# Fitting a minibinder to a Streptomyces STAS domain

The surface this binder covers is a largely helical patch, with adjoining loops, on a STAS domain-containing protein from an unclassified Streptomyces. It mixes aliphatic side chains and glycines with polar and basic residues. The binder has 64 residues in three helices.

Target sequence: MANGWTVVEANEEVDMAFAPLVQAAVVRRLAEGQRHFVLDLCGTRFLDSMGLGMIVAITKHIKTGHGSLRIACADKWLLRVFSLGGLRHVYSFHDSVEQAIAQSPGTSTWPVRSATGHS

Starting binder: STKELKKELVRLFEKLIKLLEIEDPEYIENMEEEIEEIVKFAEENSIEAVMKLLNKIEKGVDAQ

A model of the two together, with the target as the first chain:
């Protein structure tokens, strides 16, 4: 772990072949009690629709565990893929892992507002 | 068409709000701006190509 963050490094290509491996790594770490993740896409050059689907699944797993997820990614094409997938504003995006972990998560979770408390 | 693209984007974003239980009002408020940026990108490149990519993304999301 780095500054309270669990950094999960993705492959150069995040597609149908490799997405399940990243998801399994996250699920395993959640089972071990880790809650605050950085998905490191800094070395990733390709992300397709299956890769985006995996990121949605990872997001659901982490939210169920009351954790948080940040994305390390500066590649304009990958950011466009997140934008087209409706995910650009779901996460905080950081230019590097170093930037993503600069502040510890503390008690950080996804912005969770009670549906009954906000209307 | 531009109108069709906007409709599909709204549908995808609403699906994600439900799937991910997004309650952040900032996400919801940013949705319109994000859709307009995507439409602008599609108009500058290819609406058809963006529509095809969007359909693939939605299928990938549905598989989860």
């Amino acid at each position: 772990m780095a500054n309270g963050w669990t950094v999960v490094e993705a492959n150069e290509e995040v597609d149908m072949a490799f997405a399940p491996l990243v998801q399994a790594a996250v699920v395993r770490r959640l089972a071990e009690g880790q809650r605050h993740f950085v998905l490191d896409l800094c070395g990733t050059r390709f992300l397709d629709s299956m890769g985006l689907g995996m990121i949605v699944a990872i997001t659901k797993h982490i939210k169920t565990g009351h954790g948080s997820l940040r994305i390390a990614c500066a590649d304009k094409w990958l950011l466009r893929v997140f934008s087209l997938g409706g995910l650009r504003h779901v996460y905080s995006f950081h230019d590097s892992v170093e930037q993503a972990i600069a502040q510890s998560p503390g008690t950080s979770t996804w912005p969770v507002r009670s549906a009954t408390g906000h209307s | 068409s531009t109108k069709e693209l906007k409709k599909e984007l709204v549908r995808l974003f609403e699906k994600l709000i439900k799937l991910l239980e997004i309650e952040d009002p900032e996400y919801i408020e940013n949705m319109e701006e994000e859709i307009e940026e995507i439409v602008k990108f599609a108009e500058e490149n290819s609406i058809e190509a963006v529509m095809k990519l969007l359909n693939k993304i939605e299928k990938g999301v549905d598989a989860q």

All structures and outcomes here are computed predictions, not measurements. Each mutant is made from, and compared with, the best design so far, called the reference.

## Mutant 1: L53F

Q: Binder L53, in helix 3, rests against target L84. What does L53F do?

A: It is predicted to stabilize the complex and becomes the reference. F53 reaches target V81 as well as L84, so the ring probably covers more hydrophobic surface. Elsewhere, binder I38 gains target S83, while binder N30 leaves target H89.

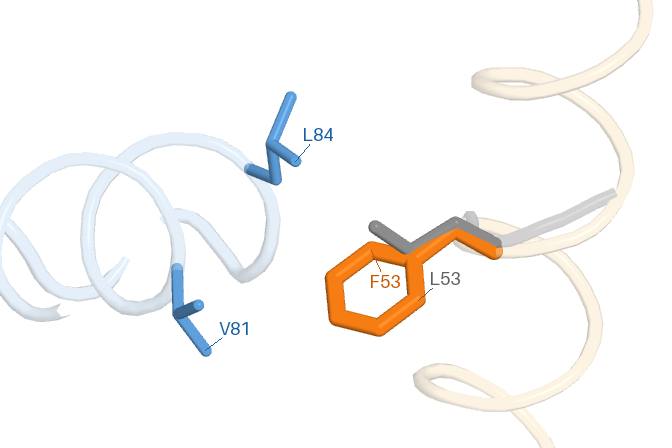
L53F with target V81 and L84, showing the old side chain in gray, the new one in orange and target residues in blue. Dashes in these pictures mark polar contacts in a single prediction; some don't hold up in repeat predictions, and the text doesn't count them.

## Mutant 2: Y27N

Q: Binder Y27, in helix 2, hydrogen-bonds to the target's G86 backbone and lies against its H89 and V90. How does Y27N compare?

A: This mutation is predicted to destabilize the complex and is dropped. N27 only grazes target H89 and P111, and binder L12 and F53 also lose contacts. Asparagine can form hydrogen bonds, but seems too short to replace tyrosine's bond or its packing.

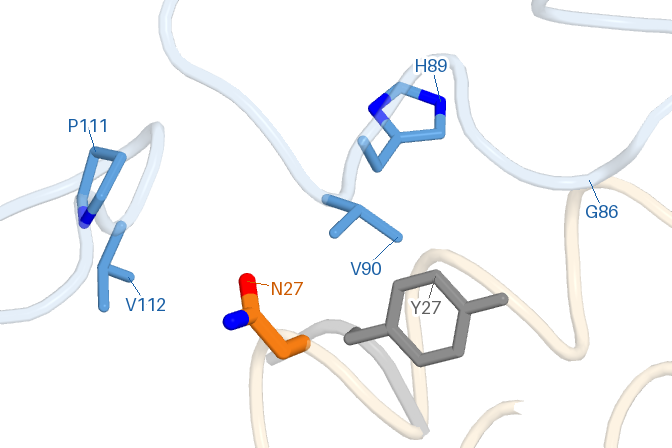
Y27N with target G86, H89, V90, P111 and V112.

## Mutant 3: V50I

Q: Binder V50, in helix 3, just brushes target L84. What follows from V50I?

A: Predicted stability is about the same, so the reference stays. I50 does settle against L84, but the added contact apparently contributes little.

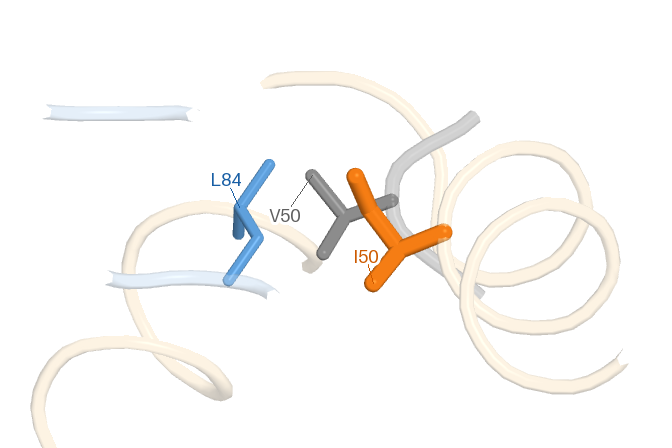
V50I with target L84.

## Mutant 4: G60V

Q: Binder G60, in helix 3, makes only glancing contact with target S49, M50 and G53. What happens with G60V?

A: The complex is predicted to be stabilized, and V60 is carried forward. It sits against target G53, probably filling space left between the glycines. Replacing a flexible glycine may also steady the binder's helix.

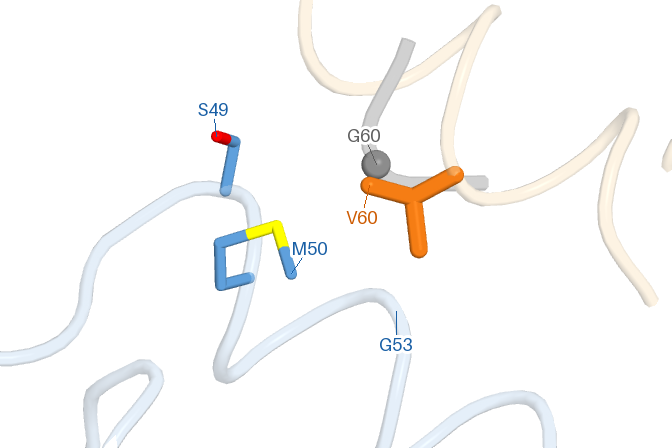
G60V with target S49, M50 and G53.

## Mutant 5: F41H

Q: Binder F41, in helix 2, leans on target R80 and L84. How does F41H fare?

A: It is predicted to destabilize the complex, so F41 stays. H41 keeps no consistent hold on the target, although binder V50 now meets L84. The smaller, more polar ring is probably a poorer partner for leucine and the aliphatic stem of arginine.

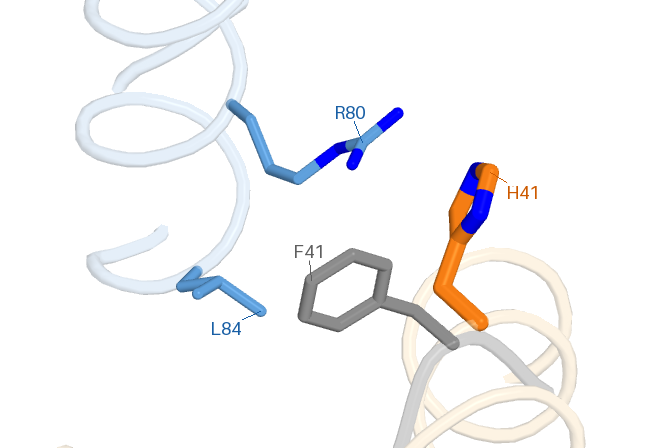
F41H with target R80 and L84.

## Mutant 6: I57V

Q: Binder I57, in helix 3, contacts target S49 and L52. What is the effect of I57V?

A: Trimming this methyl group is predicted to stabilize the complex, giving a new reference. V57 keeps S49 and trades L52 for target G85, while binder D24 gains target V112. The shorter side chain may let the helix seat more comfortably.

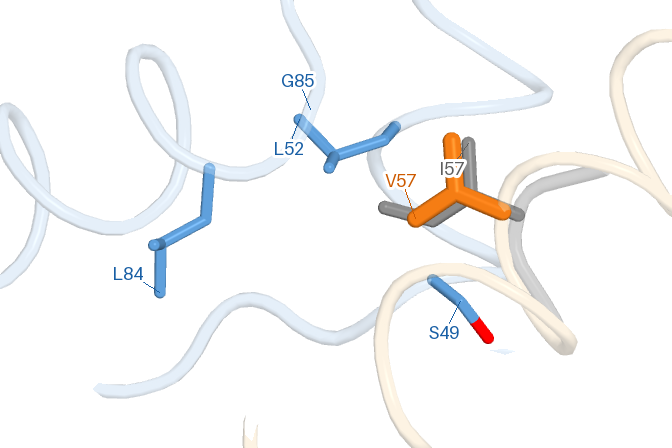
I57V with target S49, L52, L84 and G85.

## Mutant 7: E21V

Q: Binder E21, in the loop after helix 1, grazes target K63. What does E21V change?

A: Predicted stability hardly moves, and the mutation is not kept. V21 is just as loosely associated with K63, and binder D24 loses target V112. The glutamate's charge seems to add little here.

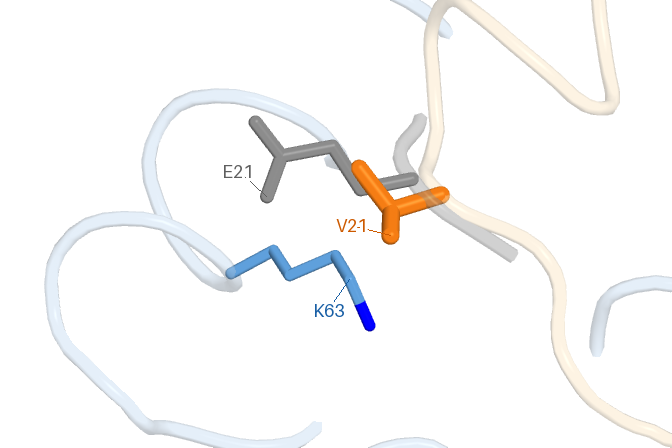
E21V with target K63.

## Mutant 8: F13Y

Q: Binder F13, in helix 1, lies over target G86. How does F13Y compare?

A: The prediction is essentially unchanged, so F13 remains. Y13 covers the same glycine and its hydroxyl gains no hydrogen bond to the target, suggesting that the shared ring provides the contact.

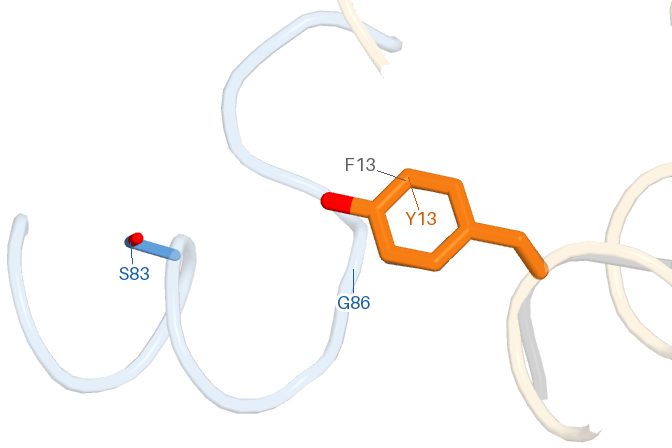
F13Y with target S83 and G86.

## Mutant 9: F53N

Q: Binder F53 now nestles against target S49, L52 and L84. What follows from F53N?

A: The mutation is predicted to destabilize the complex and is discarded. N53 merely skims L84, and binder F41 and V57 lose contacts too. A small polar amide probably leaves the leucines poorly covered, and a new salt bridge from binder D24 to target R113 does not make up the difference.

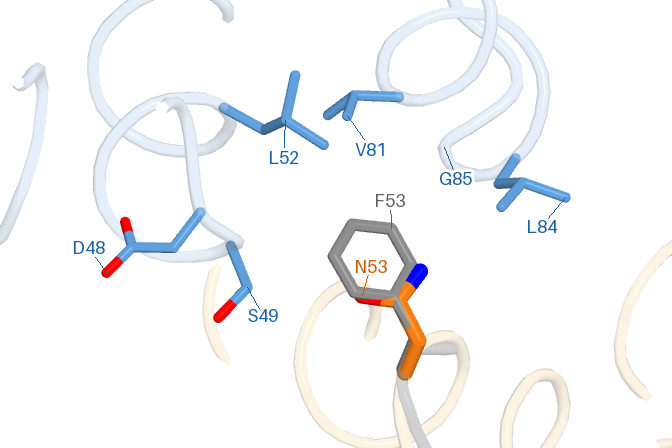
F53N with target D48, S49, L52, V81, L84 and G85.

## Mutant 10: L16F

Q: Binder L16, in helix 1, sits against target G86 and L87. What happens with L16F?

A: It is predicted to destabilize the complex strongly, and L16 stays. F16 adds target V56 and G85, but binder Y27 loses its hydrogen bond to the G86 backbone, and binder L12 and D24 lose contacts. The ring probably crowds the target's loop and displaces neighbouring interactions.

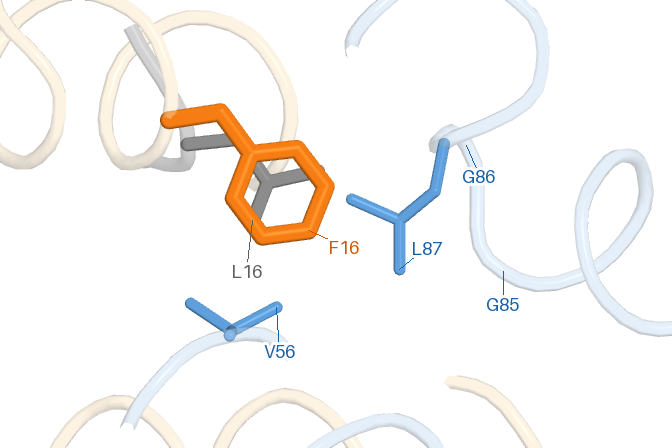
L16F with target V56, G85, G86 and L87.

## Mutant 11: L54V

Q: Binder L54, in helix 3, has only marginal contact with target L84. What does L54V do?

A: This mutant is predicted to stabilize the complex and takes over as the reference. V54 is equally marginal against L84, so the contacts do not explain the gain.

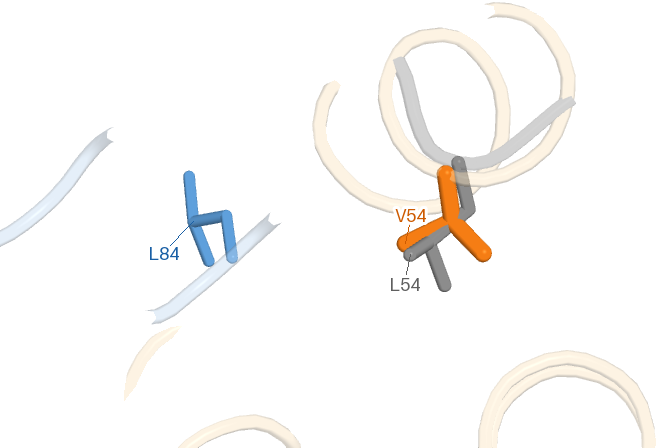
L54V with target L84.

## Mutant 12: V60A

Q: Binder V60 now meets target S49, M50 and G53. How does V60A fare?

A: Predicted stability stays about level, and V60 is retained. A60 keeps only M50, while binder Q64 picks up target G53. Taken with mutant 4, this suggests that even a small side chain supplies what glycine lacks.

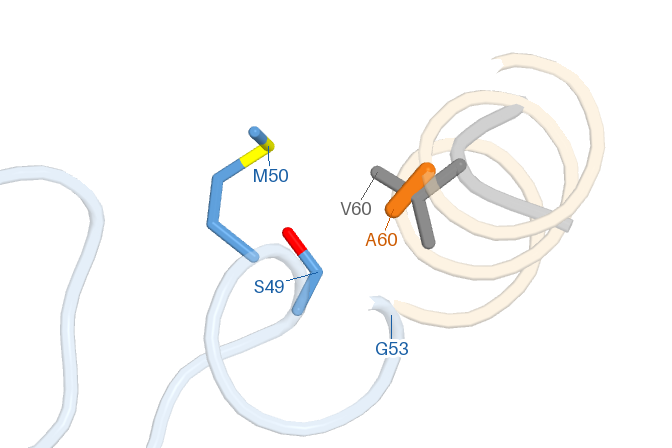
V60A with target S49, M50 and G53.

## Mutant 13: F53L

Q: With binder F53 against target S49, L52 and L84, what does F53L do in the present reference?

A: Restoring leucine is predicted to destabilize the complex, so F53 stays. L53 holds S49 and L84 but misses L52, and binder V60 loses S49. As in mutant 1, the ring appears to span more of this patch.

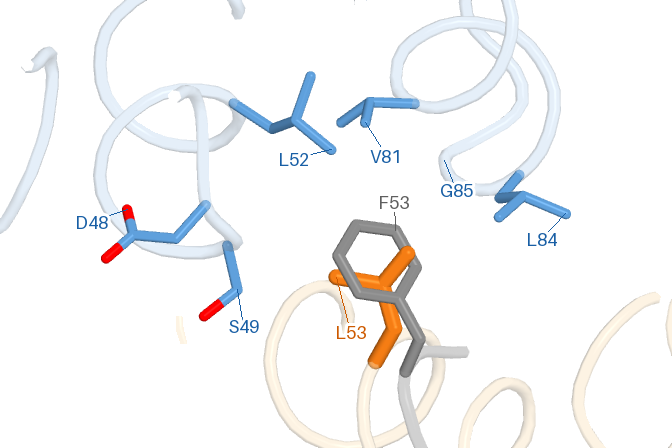
F53L with target D48, S49, L52, V81, L84 and G85.

## Mutant 14: F53I

Q: From the same contacts with target S49, L52 and L84, what is the effect of binder mutation F53I?

A: A large destabilization of the complex is predicted, and the mutant is dropped. I53 retains only L84. Binder K56 gains target S49, but binder V60 loses it and binder L19 leaves target V56. Isoleucine lacks the ring's reach, and its branch near the backbone may fit badly, so hydrophobicity alone seems insufficient.

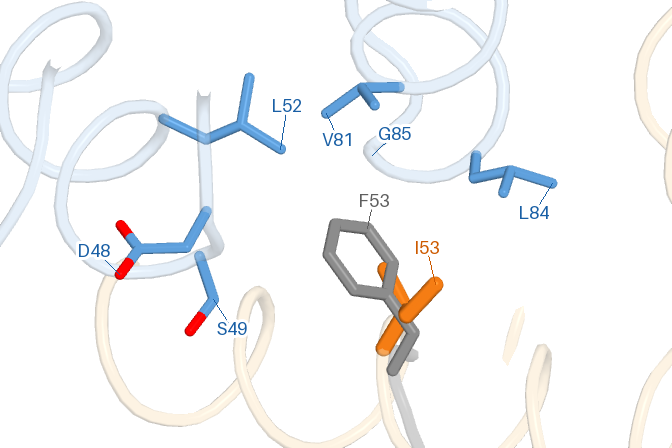
F53I with target D48, S49, L52, V81, L84 and G85.

## Mutant 15: D24N

Q: Binder D24, in the loop before helix 2, lies against target V112 and R113. What does D24N change?

A: The predicted effect is neutral, and the reference stands. N24 instead hydrogen-bonds to the target's P111 backbone, and binder V60 loses target M50. A negative charge appears dispensable here.

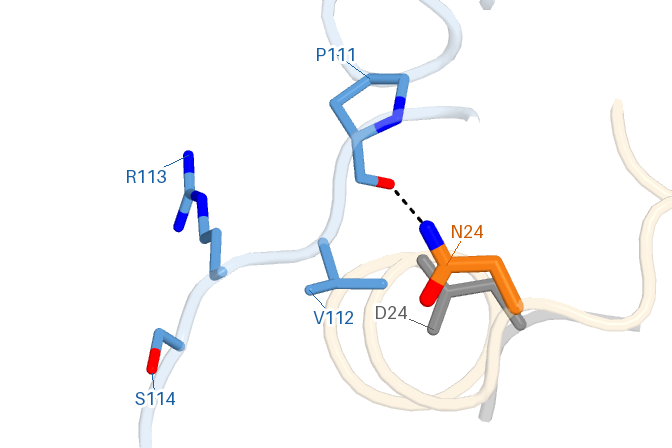
D24N with target P111, V112, R113 and S114.

## Mutant 16: D24E

Q: Again starting from binder D24 beside target V112 and R113, how does D24E compare?

A: The complex is predicted to be about as stable, so D24 remains. E24 only brushes target K63 and W110, which suggests that the aspartate's contacts count for little.

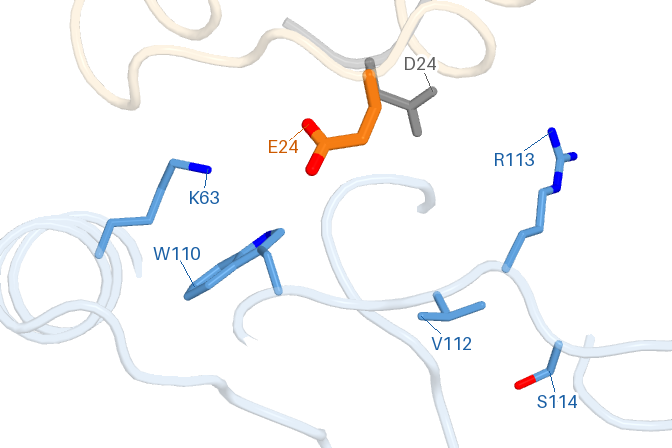
D24E with target K63, W110, V112, R113 and S114.

## Mutant 17: E26T

Q: Binder E26, in helix 2, skims target S114. What follows from E26T?

A: No appreciable change in stability is predicted, and E26 stays. T26 makes no lasting target contact, and binder L19 loses target V56. The position is probably too peripheral to matter much.

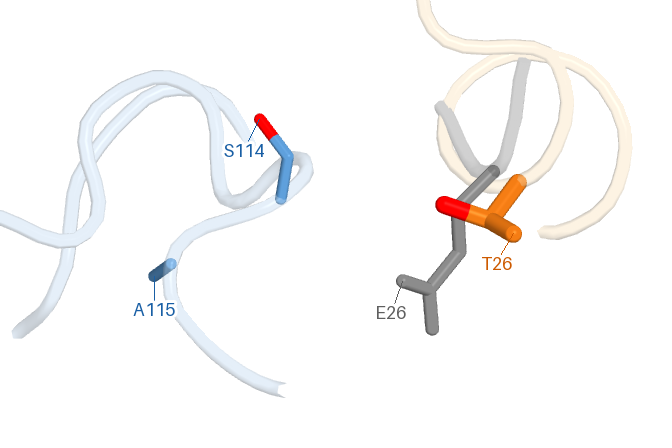
E26T with target S114 and A115.

## What this target wants from a binder

The best design is mutant 11, which combines L53F, L54V, I57V and G60V, all in helix 3. Its complex is predicted to be far more stable than the starting one, with a confidently modelled interface.

Final binder: STKELKKELVRLFEKLIKLLEIEDPEYIENMEEEIEEIVKFAEENSIEAVMKFVNKVEKVVDAQ

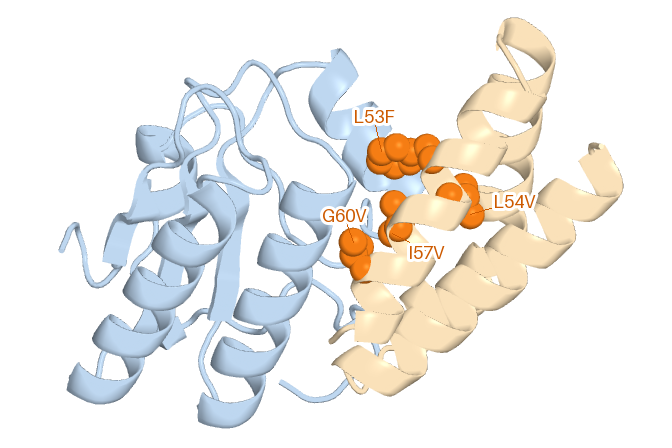
The whole final complex, with the target pale blue, the binder pale orange and side chains that differ from the start as orange spheres.

The predictions favor hydrophobic cover around target L84, with phenylalanine at binder position 53, also reaching target S49 and L52, and at 41, reaching target W77 and R80. Along helix 3 they favor compact side chains: valine at 54 and 57, and valine or alanine at 60.

At the target's G86 loop, they favor leucine at binder position 16, either tested aromatic at 13, and tyrosine at 27 for its backbone hydrogen bond. Binder E34 hydrogen-bonds to target S83 and H89, and binder E37 forms a salt bridge with target R80, though neither is tested by mutation. Binder positions 21, 24, 26 and 50 tolerate the substitutions tried without predicted gain.

The predictions argue against asparagine at binder position 27, histidine at 41, glycine at 60 and asparagine or leucine at 53, and most strongly against isoleucine at 53 and phenylalanine at 16.